Mutating a nanobody against Burkholderiaceae septum site-determining protein MinC

MinC target: MAPEQASEPVPVSNQPGGQTLVIDRPLRSGQQIYAKGDLVVLAPVSHGAEIIAEGNIHIYAPLRGRALAGVHGNHDARIFCTCLEPELISIAGIYRTTENPLPADVLGKAVQIRLEEEKLMIEPLRLT

Starting nanobody (sequential numbering, not an antibody scheme): EVQLVESGGGLVQAGGSLRLSCVASGITIGPGEQAWYRQPPGNERDWVATILPDITFYADSVKGRFTVSRDNAKNTLYLQMNSLEPEDTATYYCWDNRNRIWGQGTLVTVSS

Predicted starting complex, target first:
């Protein structure tokens, strides 16, 4: 009996695609941005705002809302943020909310966020 | 043993509605990421909608007309499709990201 479930290849949109989307205006509660590729945000992301990308997300401003990188199975995606104060961060469906408070060494700081063995790693950036 | 099974497809007139179901067995879908995709005849599979806990988002072509939802007690993913157009004709598939599995598909045909 041939297997009906294809374990490979996975033909979903977890492969890179689309141009980088750049948002240079503040995002307010209830606003949602989706990028098929990478997303660069140059203005604050407020509580209740959602930024979503299949690729990486770069936020050069405070992140106070929700950021979801690597949607649709892109485990290699990263989030880069200059001021991390989020409601939710997620990479490839692995998420962390305010129910697990951030340690002081990353809260409000510049960080990168990546997956390592299905765990979100939040690492301070040394910008100076 | 691990399966996603779509149902609810069929023939519907333009302007009509259908509700698709995707029943999971052998896995629990509730805390994860699931999506609906569709493959129009002779075309590639296109993303339609995605659900995570507390977050849903949609392809531009279906925003305002389609709603994805999940019933964790029934281990079932849904796609409510309203204001259907002939361009929505496709085989619809559900996808579970954690287990990287597809359903077998359910055909939706929208006649003018």
């Amino acid at each position: 009996m041939a297997p009906e479930q294809a374990s490979e290849p996975v033909p979903v949109s977890n492969q890179p695609g689309g141009q980088t989307l750049v948002i240079d205006r503040p995002l307010r509660s209830g606003q949602q941005i989706y990028a098929k590729g990478d997303l660069v945000v140059l203005a604050p992301v407020s509580h209740g705002a959602e930024i979503i990308a299949e690729g990486n997300i770069h936020i050069y401003a405070p992140l106070r809302g929700r950021a979801l990188a690597g949607v649709h199975g892109n485990h290699d995606a990263r989030i880069f943020c200059t001021c991390l104060e989020p409601e939710l961060i997620s990479i490839a469906g692995i998420y962390r909310t305010t129910e697990n408070p951030l340690p002081a060494d990353v809260l409000g700081k510049a960080v990168q966020i990546r997956l390592e063995e299905e765990k979100l790693m939040i690492e301070p950036l040394r910008l100076t | 043993e691990v399966q996603l099974v779509e149902s609810g497809g069929g023939l519907v007139q333009a302007g009509g509605s259908l509700r698709l179901s995707c029943v999971a067995s052998g896995i629990t879908i509730g805390p994860g990421e699931q999506a609906w995709y569709r493959q129009p005849p002779g075309n590639e599979r296109d993303w339609v909608a995605t659900i995570l806990p507390d977050i849903t988002f949609y392809a531009d072509s279906v925003k305002g007309r389609f709603t994805v939802s999940r019933d964790n007690a029934k281990n079932t993913l849904y796609l409510q499709m309203n204001s259907l157009e002939p361009e929505d004709t496709a085989t619809y598939y559900c996808w579970d990201n954690r287990n990287r599995i597809w359903g077998q598909g359910t055909l939706v045909t929208v006649s003018s």

The structures and effects below are predictions from a structural model and have not been verified by experiment.

1. The starting nanobody is the baseline, and T56A+F57S changes its CDR2. T56 hydrogen-bonds through its backbone to MinC Q32, while F57 packs against MinC Y34, I52 and V71. The pair is predicted to impair binding severely, leaving no reliable pose. Losing the ring from that hydrophobic patch is the likelier cause, since alanine keeps the backbone groups, but neither mutation is tested alone.

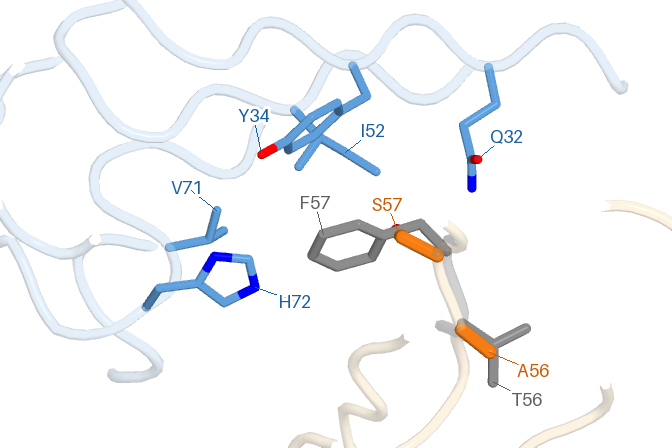
T56A+F57S overlaid on the baseline pose near MinC Q32, Y34, I52 and V71, with old side chains gray, new ones orange and target residues blue. The close-ups each come from a single predicted structure, whose polar contacts are dashed; the description keeps to bonds found in a majority of the models.

2. T50K+D54T replaces a threonine that hydrogen-bonds to and rests against MinC H72, and an aspartate that grazes MinC E50 and R66. This is predicted to be strongly deleterious. The model cannot place the mutant with confidence. A long, charged lysine may not fit beside the histidine, though D54T could contribute.

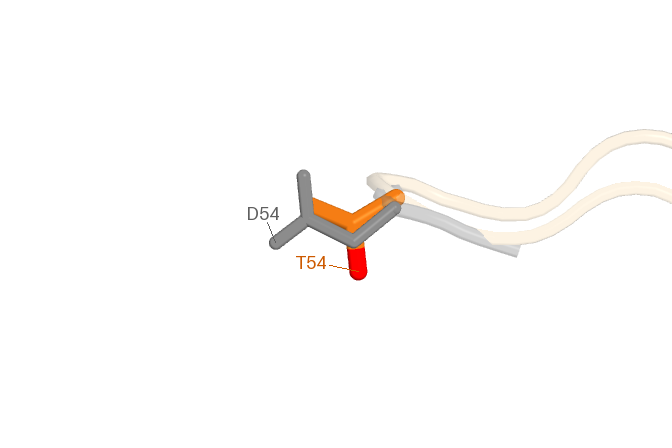
D54T overlaid on the baseline pose, with no target residue near enough to draw.

3. In E33G+T50Y, both old residues engage MinC H72, with E33 in CDR1 bonding to its backbone. The mutant is predicted to diminish binding greatly. The nanobody shifts, Y50 bonds to the backbone of MinC G93, and framework W47 loses its hydrogen bond to H72. The new contacts apparently cannot replace the polar network around the histidine.

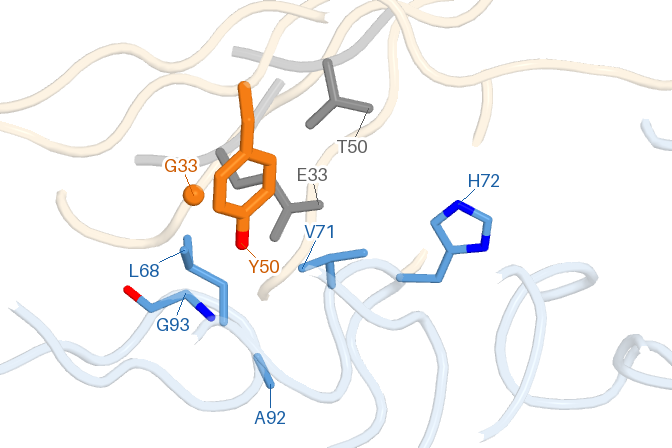
E33G+T50Y with MinC L68, V71, H72, A92 and G93.

4. E33M changes just the glutamate that bonds to the MinC H72 backbone. It is predicted to impair binding sharply. M33 lies against MinC G93 in an altered pose, and the nanobody's W47 and T50 lose their bonds to H72, although its Y37 gains one. Methionine has similar reach but no carboxylate, which suggests that the polar tip holds the pose.

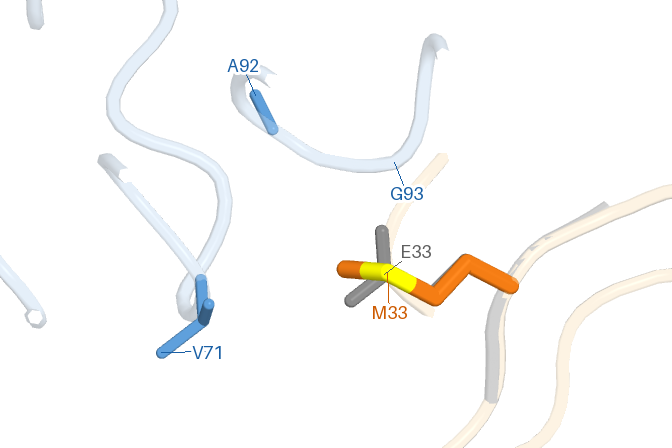
E33M near MinC V71, A92 and G93, with the old binder overlaid on the new pose.

5. E33V+W95F replaces the same glutamate along with a CDR3 tryptophan that has no stable target contact. The combination is predicted to be highly deleterious. V33 meets MinC Y95, the pose moves, and the nanobody's W47 and T50 again let go of their H72 bonds. This resembles E33M, so losing the carboxylate may be explanation enough.

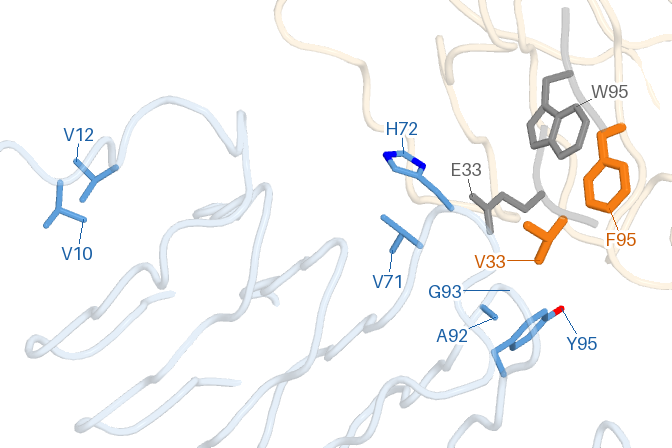
E33V+W95F with MinC V71, H72, A92, G93 and Y95.

6. F57Y+W95Y puts tyrosines in place of the ring on MinC Y34, I52 and V71 and the non-contacting tryptophan. It is predicted to diminish binding substantially. Y57 keeps the same partners, yet the nanobody moves and its E33, T50 and W47 lose their hydrogen bonds to MinC H72. The hydroxyl at 57 may suit the patch poorly, or W95 may support the nanobody's own structure.

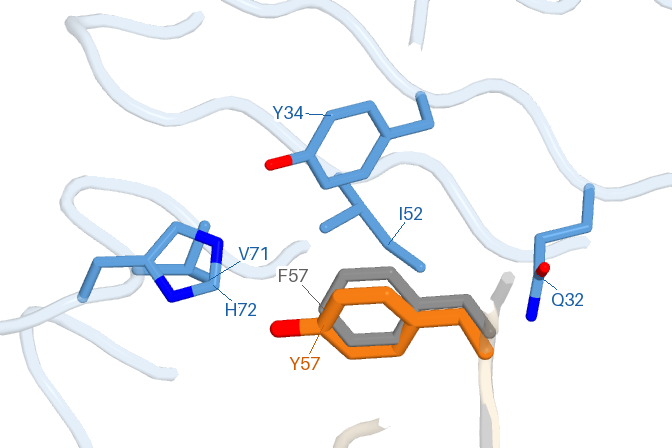
F57Y with MinC Q32, Y34, I52, V71 and H72.

7. N97V swaps a CDR3 asparagine that hydrogen-bonds to the backbone of MinC A92. The mutation is predicted to improve binding and joins the baseline. V97 packs against MinC H72. A compact nonpolar contact with the ring is probably worth more than the old bond, for which water can compete.

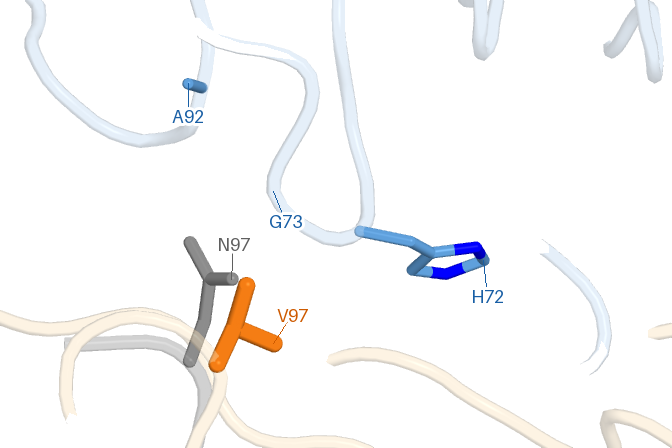
N97V with MinC H72, G73 and A92.

8. T50V, on the N97V baseline, turns the hydroxyl of the threonine bonded to MinC H72 into a methyl. It is predicted to be deleterious. The pose changes and V50 only brushes H72. Because the shapes are nearly identical, the hydrogen bond itself seems to matter.

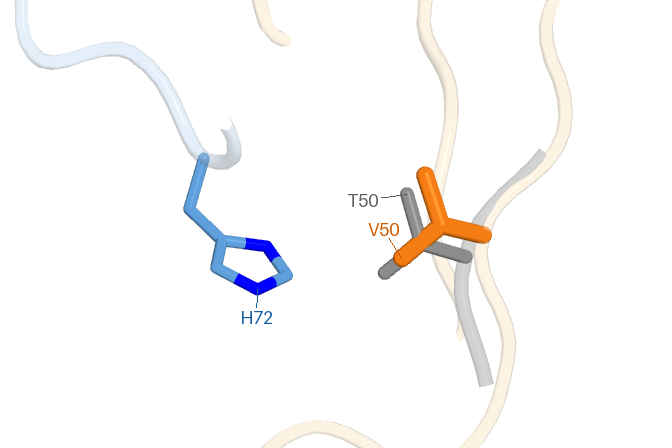
T50V beside MinC H72.

9. R98A+N99R alters CDR3, where R98 lightly contacts MinC E118 and N99 has no lasting partner. The pair is predicted to impair binding heavily. Neither new residue holds on to the target, and the shifted nanobody loses the bonds from E33, W47 and T50 to MinC H72. A changed loop shape or weaker attraction to E118 could be responsible.

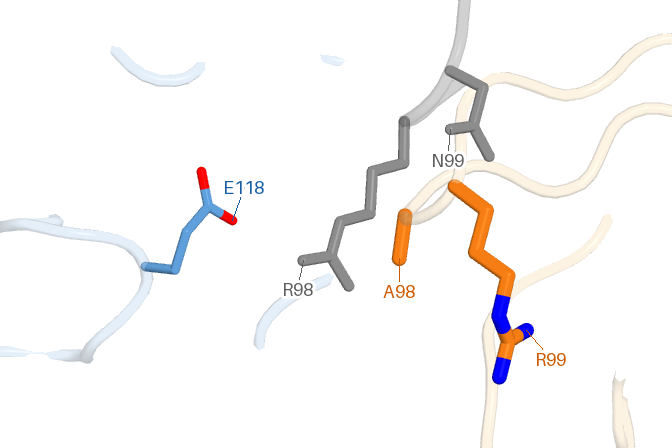
R98A+N99R near MinC E118.

10. P31I replaces a CDR1 proline that just reaches MinC Y95. It is predicted to be neutral, so the baseline stands. I31 makes no persistent contact, the pose shifts, and the nanobody's I55 comes off MinC R66. Position 31 is probably too peripheral to matter much here.

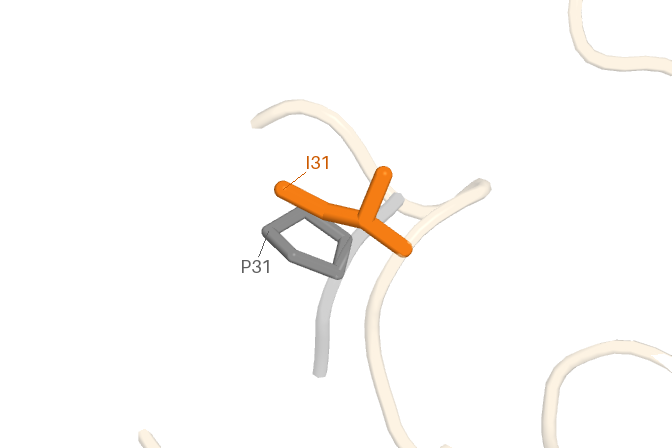
P31I, with no target residue in drawing range.

11. F57Y+R98H changes the ring on MinC Y34, I52 and V71 and the arginine near MinC E118. This is predicted to be very deleterious, and no dependable pose emerges. Both mutants containing F57Y fare badly, which casts suspicion on the hydroxyl, but each has a second mutation that could be at fault.

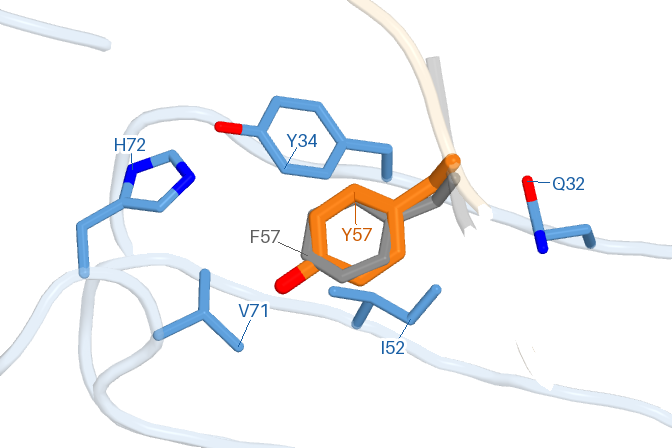
F57Y with MinC Q32, Y34, I52, V71 and H72.

12. V97I adds a carbon to the valine resting on MinC H72. It is predicted to diminish binding drastically. I97 only skims MinC H72 and G73. The spot seems to demand a close fit, with the larger side chain unable to sit as valine does.

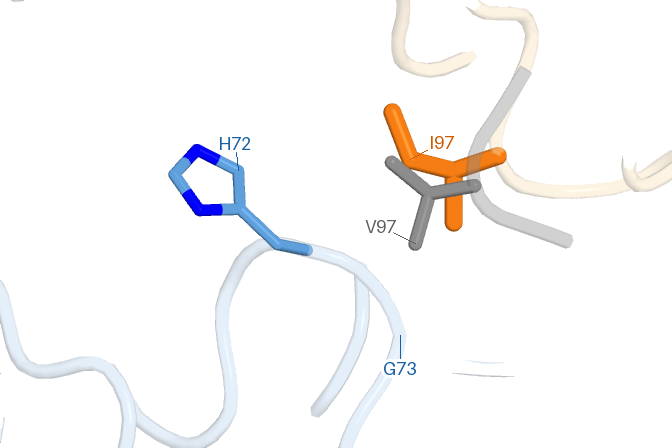
V97I with MinC H72 and G73.

13. E33M returns, now alongside V97, again replacing the glutamate bonded to the MinC H72 backbone. It is predicted to impair binding. As before, M33 settles on MinC G93 and the nanobody's W47 and T50 lose their H72 bonds. Its R100 gains a bond to MinC H75, but the carboxylate still appears necessary for the original pose.

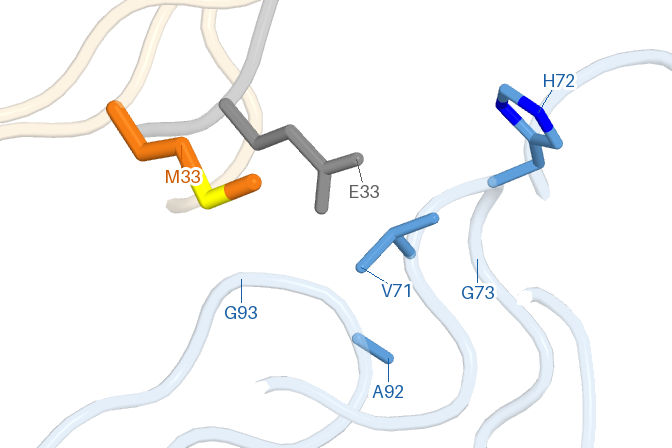
E33M with MinC V71, H72, G73, A92 and G93.

14. T50R+D54A replaces the threonine on MinC H72 and the aspartate at the edge of MinC R66. The mutant is predicted to diminish binding severely and cannot be reliably placed. As with lysine, crowding at position 50 is plausible, though the acid at 54 is also lost both times.

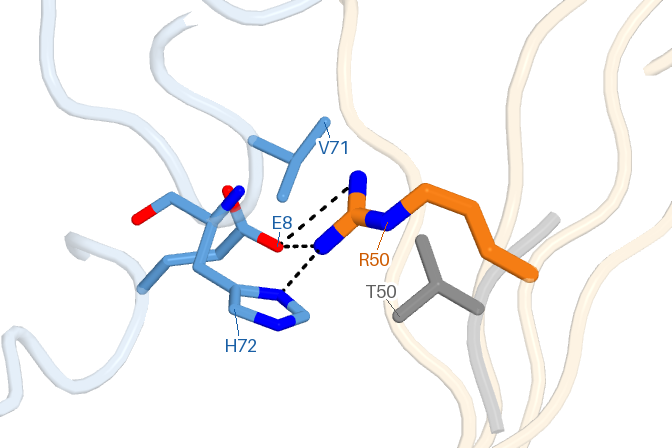
T50R with MinC E8, V71 and H72.

15. R98D reverses the charge of the arginine that grazes MinC E118. It is predicted to be deleterious. D98 lightly touches MinC A92, and the pose shifts, pulling the nanobody's L52, P53 and I55 off MinC L68, Y95 and L88, respectively. Every mutant lacking R98 does worse, consistent with a positive charge being useful near E118.

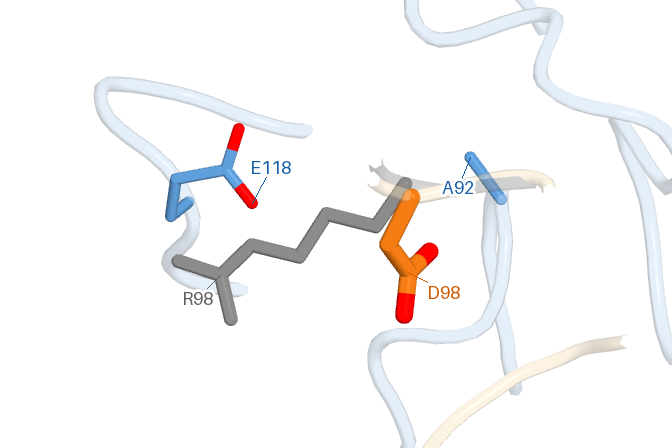
R98D with MinC A92 and E118.

16. R100I changes a CDR3 arginine with no consistent target contact. The mutation is predicted to impair binding. I100 finds no partner either, and the nanobody's I55 loses contact with MinC L88. The local contacts do not explain this result.

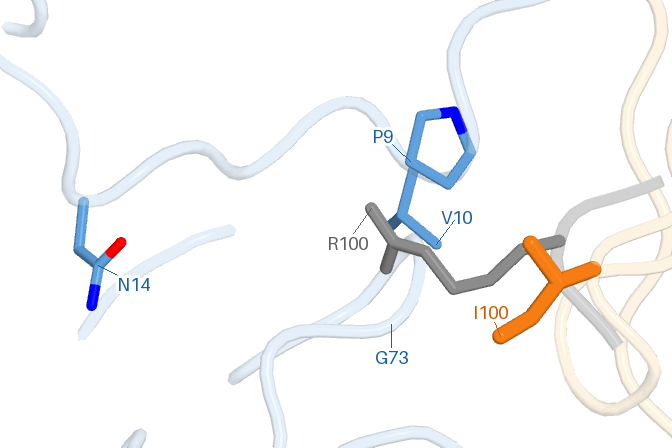
R100I with MinC P9, V10, N14 and G73.

17. P31I+P53L replaces two prolines near MinC Y95, with P31 in CDR1 grazing it and P53 in CDR2 packed against it. The pair is predicted to boost binding, and both mutations enter the baseline. L53 packs on Y95 and the nanobody's L52 joins it, while I31 stays marginal. Since P31I alone is neutral, better hydrophobic coverage of the tyrosine through P53L is the likely source, though the mutations may cooperate.

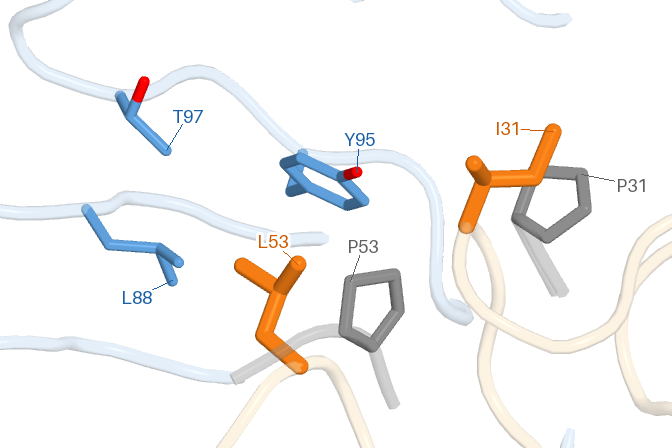
P31I+P53L with MinC L88, Y95 and T97.

18. T56I changes the CDR2 threonine whose backbone bonds to MinC Q32. It is predicted to be neutral and is not kept. I56 makes the same bond, as expected for a contact that does not use the side chain.

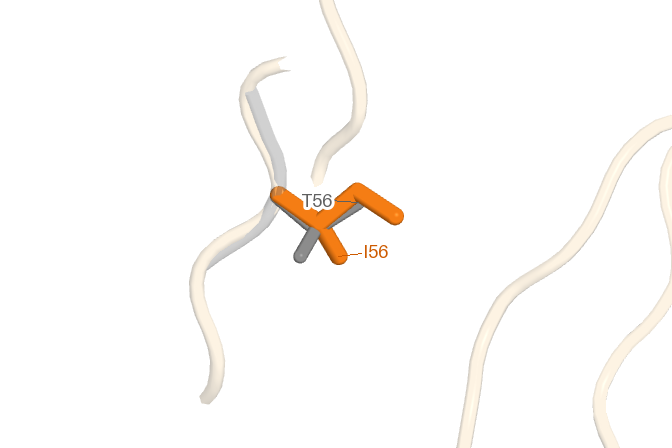
T56I, with no target residue close enough to show.

The best design is P31I+P53L+N97V, which has a confidently modelled interface and is predicted to bind far better than the start.

Final nanobody: EVQLVESGGGLVQAGGSLRLSCVASGITIGIGEQAWYRQPPGNERDWVATILLDITFYADSVKGRFTVSRDNAKNTLYLQMNSLEPEDTATYYCWDVRNRIWGQGTLVTVSS

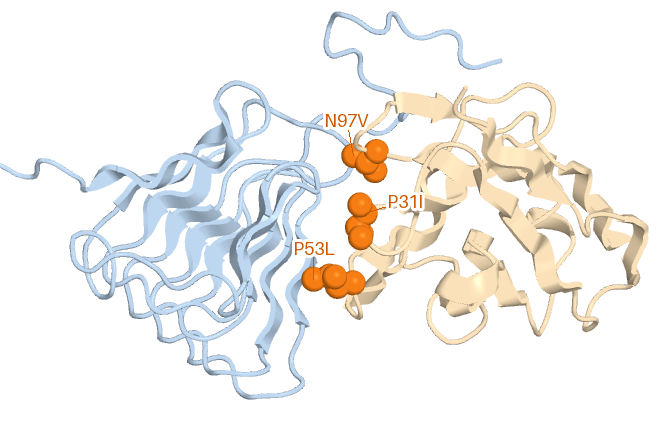
The final complex, with MinC pale blue, the nanobody pale orange and the side chains that differ from the start as orange spheres.

The predictions favor a binder built around MinC H72. On the nanobody, that means glutamate at 33 to bond to the target's backbone, threonine at 50 for a small side chain with a hydroxyl, and valine at 97 for snug packing. W47, never mutated here, both packs against the histidine and hydrogen-bonds to it.

Around that center, the model favors nonpolar CDR2 side chains: F57 on MinC Y34, I52 and V71, L52 and L53 on MinC Y95, and I55 against MinC E50, R66, L68 and L88. Complementary charges complete the final interface, with salt bridges from the nanobody's D54 to MinC R66 and from its R98 to MinC E118. Nanobody positions 31 and 56 tolerate isoleucine.

The predictions argue against nonpolar residues at 33 or 50, isoleucine at 97 or 100, and an acid at 98. Bulky residues at 50 and replacements for F57 or W95 also look unfavorable, although that evidence comes only from double mutants.